Target, a PemK/MazF-family toxin from Acidithiobacillus (possibly one domain of it): MDTQISAGDIVKVPFPTDDGRTLPHYGVVVLVESTFGGEVVTVTYGSSKKVSISGHLAHEMVLWEKEDLEAAGLSQPTRFDFKVTARFRPEECAQIGGLRLDDPVTMGKLRRALGAVHGF
Starting binder, a 70-residue minibinder: SVRRAKDVVLEQLKEIKEAYKDSKKKTKEAVKKLVEDYAEELKELDSSAAVFQLMVKFIEALSKLIKALN

The site on the target combined a greasy groove with a few charged and polar points. A target helix supplied P104, M107, L110, R111, L114 and H118, strands supplied G8 and V28 to V32, and loops added S6, A7, L101, D102 and F120. The binder met this surface with its first and third helices. On helix 1, V8 sat against the target's P104 and M107, while E15 formed a salt bridge with the target's R111. On helix 3, F52 lay among the target's A7, G8, V30, L101 and L110. Beside it, the Q53 side chain hydrogen-bonded to the backbone of the target's V32, and M55 rested on the target's M107 and R111. Further along, I59, L62 and S63 gathered around the target's H118 and F120.

Everything said here about structure and binding was computed, and none of it was measured. Each variant below was compared with the parent, meaning the best design so far by prediction.

The first variant carried F52N, in the middle of the binder's third helix. With F52N in place, predicted binding fell sharply. The parent's phenylalanine filled a mostly nonpolar pocket formed by the target's A7, G8, V30, L101 and L110. The model could not place N52 reliably, so its new contacts are unknown. The likely reason is that a small, polar amide is a poor substitute for a large aromatic ring in such a pocket. F52 was kept.

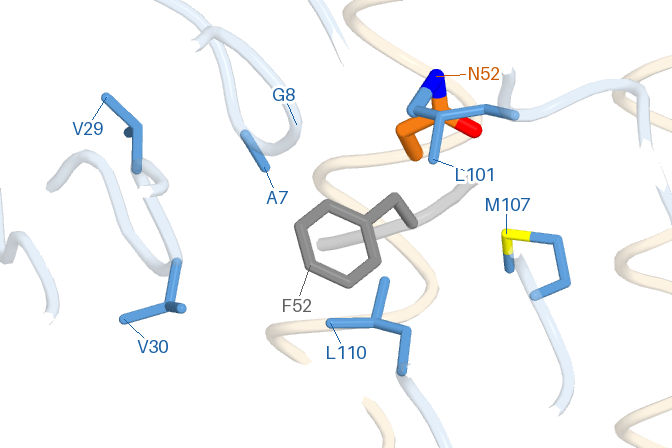
Close-up of F52N, with the old side chain in gray, the new one in orange and the target's A7, G8, V29, V30, L101, M107 and L110 in blue. In every panel, a dashed line is a polar contact in that particular model; the text goes by what most predictions agree on, which may be fewer bonds.

The next variant paired R4K on the binder's helix 1 with M55Q on helix 3. By the model's reckoning, it was a weaker binder than the parent. K4 moved from the target's D102 to its P104, and Q55 touched the target's R111 and L114 where M55 had touched M107 and R111. Elsewhere, binder V56 gained L114, while A5 lost D102 and E60 lost H118. The two edits cannot be separated. Glutamine may have contributed, since it offers neither methionine's nonpolar surface nor a charge to complement R111. Both edits were dropped.

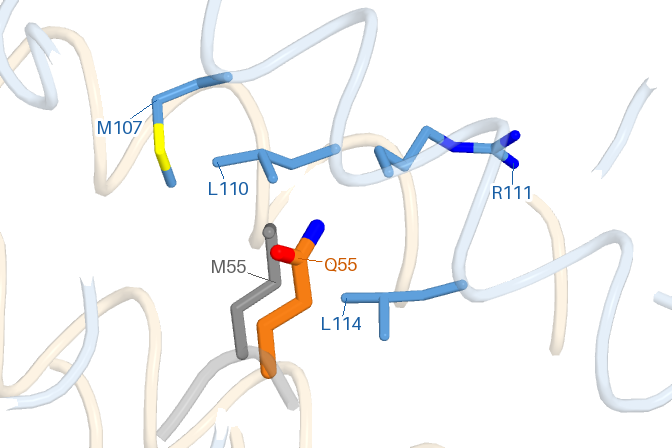
Close-up of M55Q, with the target's M107, L110, R111 and L114.

A5M enlarged a small residue near the start of the binder's helix 1. The edit was computed to destabilize the complex with the target. A5 had rested on the target's D102 alone, whereas M5 reached L101, D102 and M107. More contact therefore came with a worse prediction. One plausible reading is that the bulk of methionine was awkward at a position that had held only a methyl group. The parent kept A5.

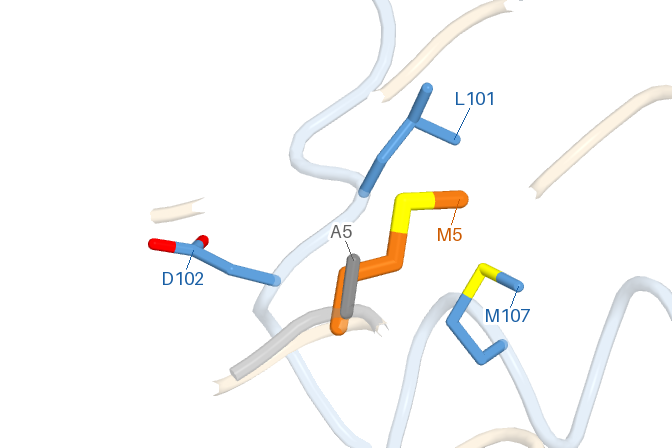
Close-up of A5M, with the target's L101, D102 and M107.

M55E put a negative charge at the helix 3 position facing the target's M107 and R111. The predicted affinity of this variant was about equal to the parent's. Methionine's firm contacts gave way to light ones with the target's M107, L110 and R111. Nearby, binder F52 exchanged V30 for L99, and V56 picked up L114. A negative charge close to the positive R111 may have made up for the lost nonpolar contact, although the model showed no defined salt bridge. The parent retained M55.

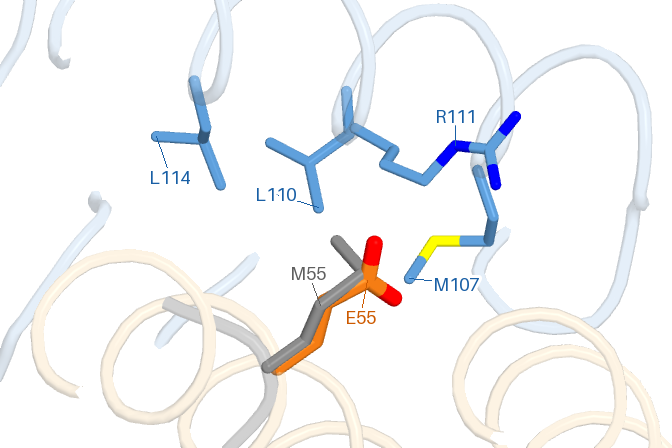
Close-up of M55E, with the target's M107, L110, R111 and L114.

I66L exchanged one branched nonpolar side chain for another near the end of the binder's helix 3. According to the prediction, the variant bound the target about as well as the parent did. I66 had only grazed the target's F120, and L66 settled against it more fully. Binder Q12, over on helix 1, also gained the target's M107. The two side chains are alike in size and polarity, which probably explains the small effect. I66 stayed in the parent.

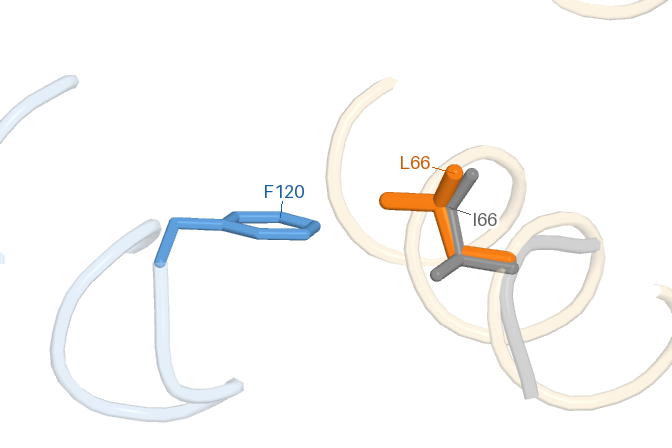
Close-up of I66L, with the target's F120.

Y20L replaced an aromatic residue on the binder's helix 1. With Y20L in place, predicted binding fell. Y20 had made only light contact with the target's F120, and L20 made no lasting contact with the target at all. Binder I66 moved onto F120 in the same model, so that target residue was not left bare. The contacts do not account for the size of the drop, and the cause remains open. Y20 was retained.

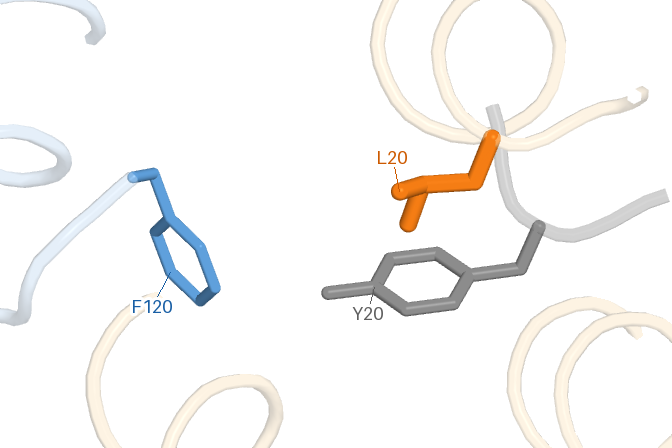
Close-up of Y20L, with the target's F120.

The next variant joined S1K, at the binder's N-terminus, to F52Y on helix 3. By the model's reckoning, it was a weaker binder than the parent. The backbone hydrogen bond from S1 to the target's D102 disappeared, leaving K1 in loose contact there, while binder R4 formed a salt bridge with D102. Y52 kept all the target contacts of F52, added M107, and hydrogen-bonded through its side chain to the backbone of V29. Binder V56 gained V30 and L114, and A5 lost D102. The share of each edit is unknown, but placing a hydroxyl in a largely nonpolar pocket may have cost more than the new bond returned. Neither edit was carried forward.

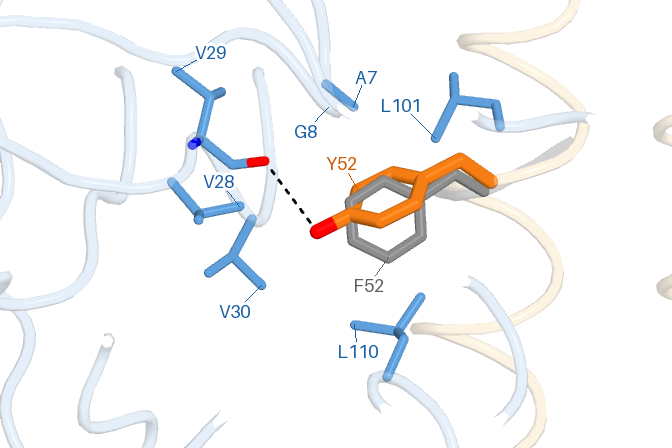
Close-up of F52Y, with the target's A7, G8, V28, V29, V30, L101 and L110.

A49I and Q53Y came together, one helical turn apart on the binder's helix 3. The pair was computed to destabilize the complex with the target severely. In the parent, A49 fitted against the target's S6 and A7. Q53 rested on A7 and L31, and its side chain hydrogen-bonded to the backbone of V32. The model gave no dependable position for either replacement. Two larger side chains may have crowded this close contact, though the result does not show which mattered more. A49 and Q53 both remained.

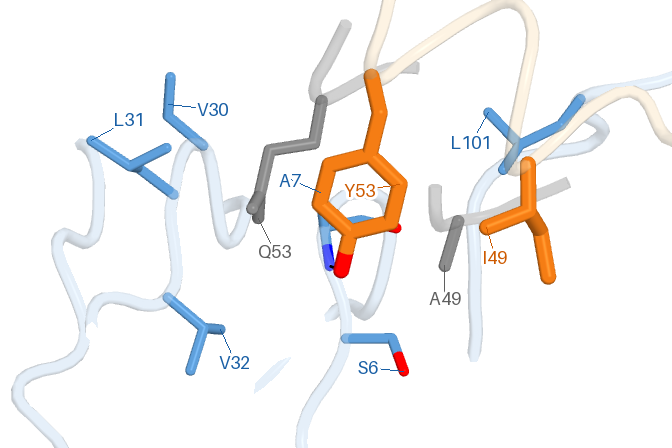
Close-up of A49I and Q53Y, with the target's S6, A7, V30, L31, V32 and L101.

E60A removed a charged side chain from the binder's helix 3. The predicted affinity of the variant roughly matched the parent's. E60 had rested on the target's H118, and A60 kept only a light touch there. Binder M55 also lost its contact with the target's R111. The small effect suggests that the glutamate's charge and length added little at this spot. The parent kept E60.

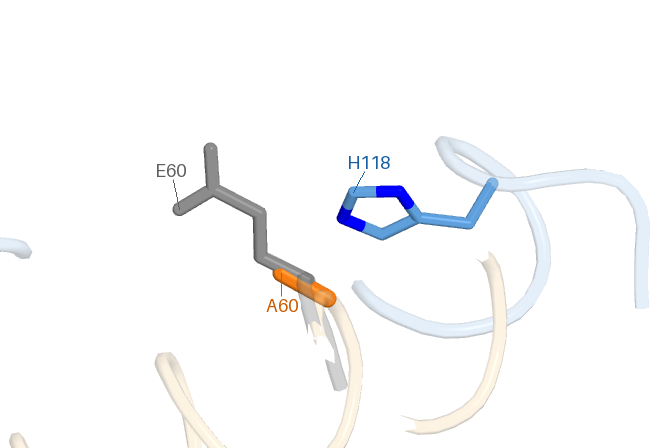
Close-up of E60A, with the target's H118.

S48R placed a long, positively charged side chain on the binder's helix 3, near the target's L101. According to the prediction, the variant bound the target no differently, to a close approximation, from the parent. The contact with L101 became looser. Elsewhere, binder R4 formed a salt bridge with the target's D102, A5 left D102, F52 gained L99 and V56 gained L114. These gains and losses may simply have balanced. S48 remained in the parent.

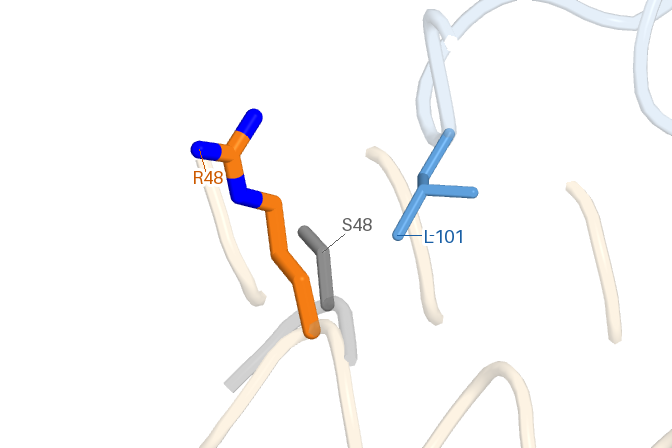
Close-up of S48R, with the target's L101.

S63R lengthened a small polar residue on the binder's helix 3 and gave it a positive charge. With S63R in place, predicted binding rose. R63 touched the same two target residues as S63 had, H118 and F120. The surroundings shifted: binder A5 moved from D102 to M107, M55 gained L114 and V56 gained V30, while R4 lost D102 and I59 lost L114. Arginine offers more surface to the target's aromatic pair, which may have helped, but the contacts do not settle the matter. S63R was carried forward into a new parent.

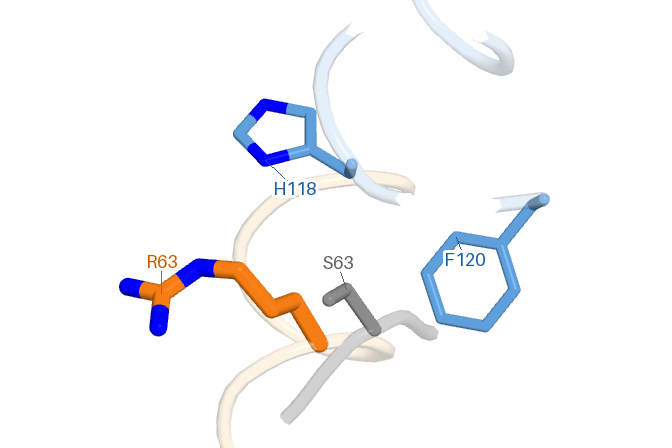
Close-up of S63R, with the target's H118 and F120.

On that parent, E60Q was combined with L62K, both on the binder's helix 3. By the model's reckoning, this variant was a weaker binder than the parent. The light contact of E60 with the target's H118 became an equally light one between Q60 and L31. L62 had rested on the target's F120, and K62 found no stable partner. Binder R63 also lost F120 and M55 lost L114, while V56 gained L31 and I59 gained L114. Replacing a nonpolar side chain with a charged one beside F120 is a likely contributor, though the edits were not separated. The parent kept E60 and L62.

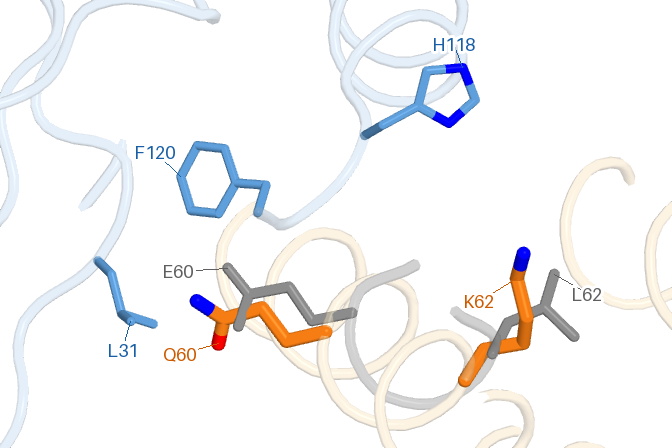
Close-up of E60Q and L62K, with the target's L31, H118 and F120.

F52W and R63D came next, again both on the binder's helix 3. The pair was computed to destabilize the complex with the target. W52 held the target's A7, G8, L101 and L110 but traded V30 for L99. D63 kept H118 and F120 and added a hydrogen bond to H118. On helix 1, binder R4 left P104 and formed a salt bridge with D102, and A5 went from M107 back to D102. M55 lost L114. The larger tryptophan may have suited the pocket less well than phenylalanine, but the change at position 63 could equally have mattered. F52 and R63 stayed.

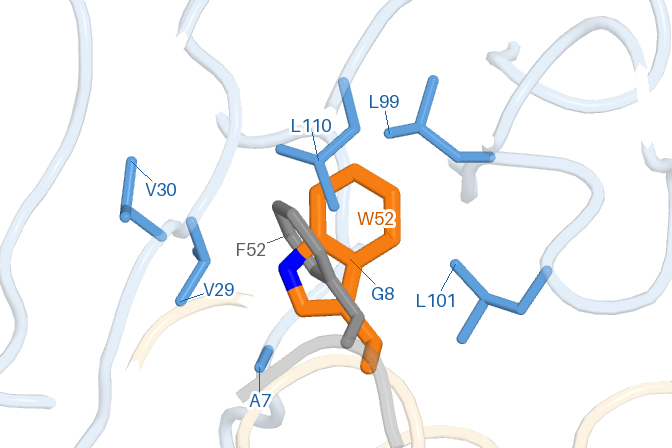
Close-up of F52W, with the target's A7, G8, V29, V30, L99, L101 and L110.

The next variant carried E15D on the binder's helix 1 and A49S on helix 3. Its predicted affinity exceeded the parent's. D15 kept the salt bridge with the target's R111 and lay closer against that residue. A49 had only skimmed the target's S6, A7 and L101, whereas the S49 side chain hydrogen-bonded to the backbone of A7. A serine is small enough to resemble alanine while adding a polar group, which may suit this spot. The gain belongs to the pair, since neither edit was modelled alone. Both entered the parent.

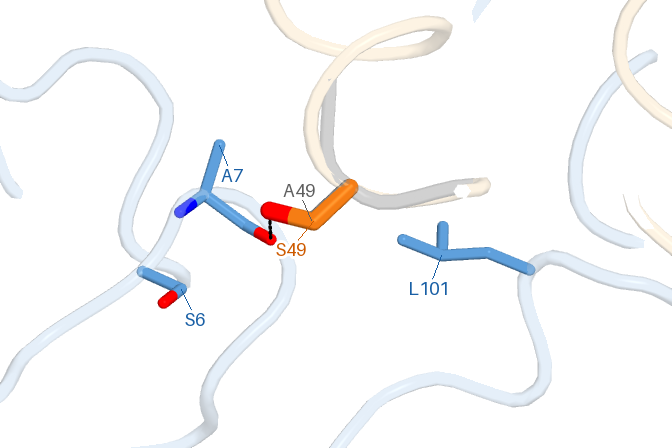
Close-up of A49S, with the target's S6, A7 and L101.

Q12L on the binder's helix 1 then joined I59F on helix 3. According to the prediction, the variant bound the target better than the parent did. L12 stayed against the target's R111, just as Q12 had. The larger change was at position 59: I59 had met H118 and F120, and F59 met L114, G115, H118 and F120. Binder D15 kept its salt bridge with R111 but lost its closer contact there. The broad aromatic ring of F59 probably covered more nonpolar surface, though the share owed to Q12L is unknown. Both edits were carried forward.

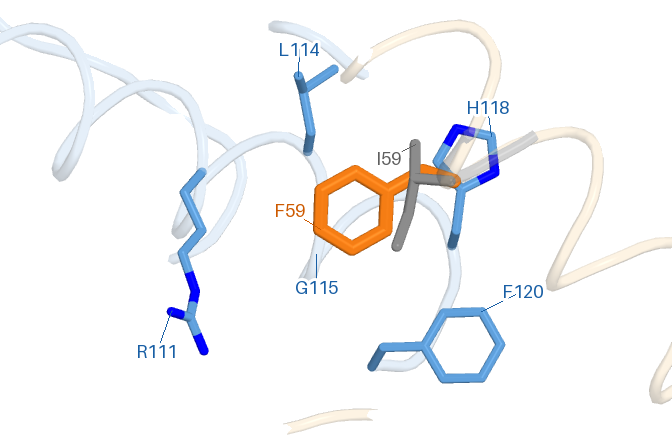
Close-up of I59F, with the target's R111, L114, G115, H118 and F120.

V8W and L12E changed two neighboring positions on the binder's helix 1. With V8W/L12E in place, predicted binding fell sharply. W8 kept the target's P104, M107 and R111 and added G108. E12 formed a salt bridge with R111, but D15 lost its own. Binder A5 also lost M107, and F59 lost G115. The new acid may only have displaced D15 as the partner of R111, leaving little net gain, while the effect of the bulky tryptophan cannot be separated. V8 and L12 were kept.

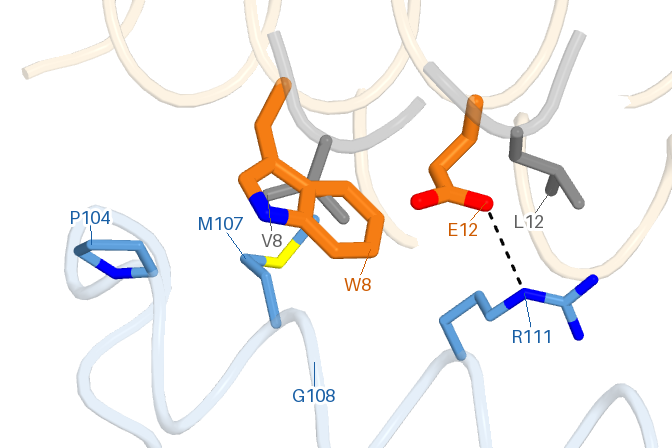
Close-up of V8W and L12E, with the target's P104, M107, G108 and R111.

S48M and M55V both altered the binder's helix 3. By the model's reckoning, the variant was a far weaker binder than the parent. M48 held the target's L101 and added D102. In the parent, M55 reached M107, L110, R111 and L114, but V55 only brushed M107 and L114. Binder D15 moved closer to R111, and A5 lost M107. Valine is nonpolar but shorter, so lost reach at position 55 is a plausible cause, with the part played by S48M unresolved. The parent held on to S48 and M55.

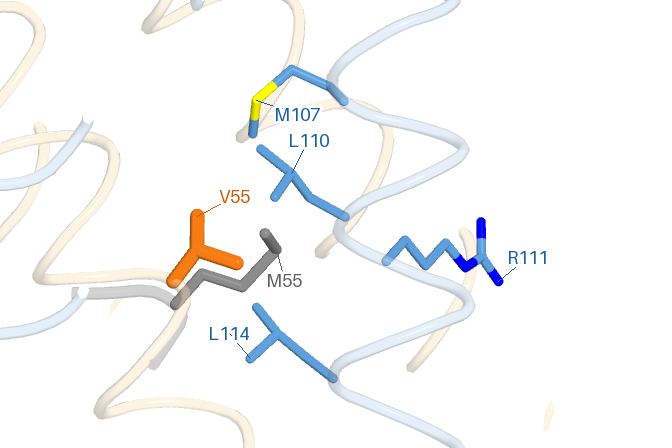
Close-up of M55V, with the target's M107, L110, R111 and L114.

F59Y added a hydroxyl to the aromatic ring on the binder's helix 3. The edit was computed to leave the complex with the target nearly unchanged. Y59 retained L114, G115, H118 and F120, and its side chain hydrogen-bonded to the backbone of the target's R111. The benefit of that bond may have been offset by the cost of drawing a polar group out of water. F59 stayed in the parent.

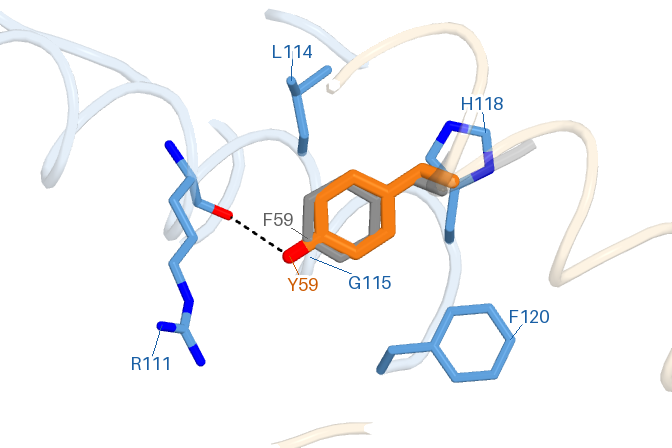
Close-up of F59Y, with the target's R111, L114, G115, H118 and F120.

E60K reversed the charge at position 60 on the binder's helix 3. The predicted affinity of the variant was about the same as the parent's. E60 had touched the target's H118 lightly, and K60 lay more firmly against it. The extra contact brought no clear predicted benefit, which suggests that this position has little influence. E60 was retained.

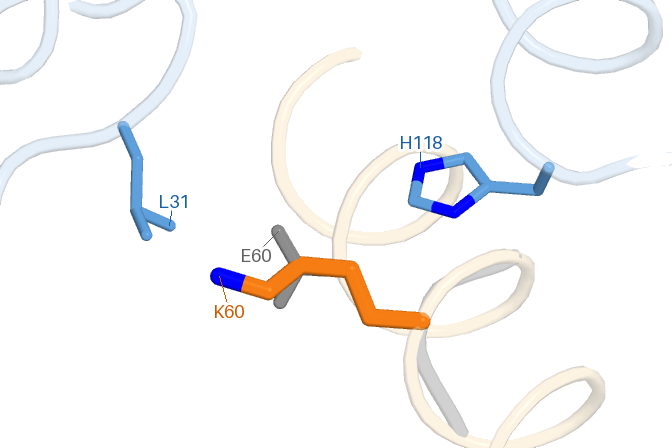
Close-up of E60K, with the target's L31 and H118.

The best design overall was therefore the parent carrying Q12L, E15D, A49S, I59F and S63R, predicted to bind far better than the starting binder.

Final binder: SVRRAKDVVLELLKDIKEAYKDSKKKTKEAVKKLVEDYAEELKELDSSSAVFQLMVKFFEALRKLIKALN

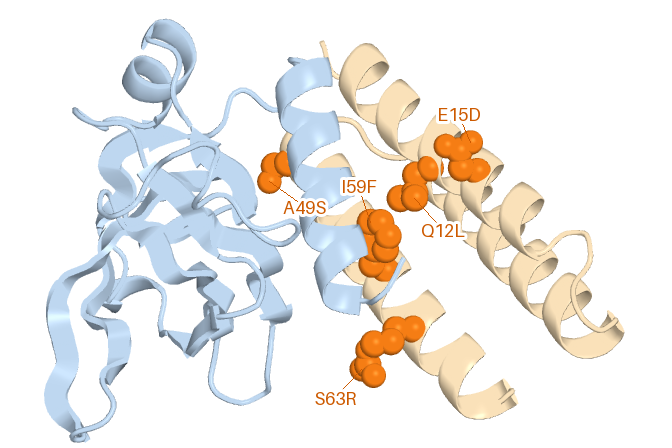
The whole final complex, with the target in pale blue, the binder in pale orange and the side chains that differ from the start as orange spheres.

For this target, the predictions favor a binder whose third helix carries a nonpolar core. Position 52 is central: phenylalanine suits the pocket around the target's A7, G8, V30, L101 and L110. Asparagine was predicted to be far worse there, and the variants containing tyrosine or tryptophan also lost ground, though each had a second edit. Position 55 favors a long side chain. Methionine served best across the target's M107, L110, R111 and L114, glutamate was tolerated, and the pairs containing glutamine or valine fared worse.

Near the target's H118 and F120, the predictions favor an aromatic residue at 59, with phenylalanine and tyrosine about equal, and arginine at 63. Leucine at 62 looks worth keeping, since the pair that put lysine there fared worse. Position 60 accepted alanine or lysine with little predicted change, so it is a poor place to look for large gains.

Where the binder runs close to the target's A7, a small residue at 49 seems best. Serine appeared in an improved pair, while isoleucine appeared in a badly weakened one alongside a change to Q53, whose side chain hydrogen-bonds to the backbone of the target's V32. On the first helix, the predictions favor a small residue at 5 and an acid at 15 to pair with the target's R111. Leucine at 12 came in with a successful pair, and a second acid there, combined with tryptophan at 8, came with a large predicted loss.

The main things to avoid are polar replacements in the pocket at 52, added bulk at 5, and shortened reach at 55. A higher count of contacts or hydrogen bonds is not a reliable guide by itself, because several variants gained them without any predicted improvement.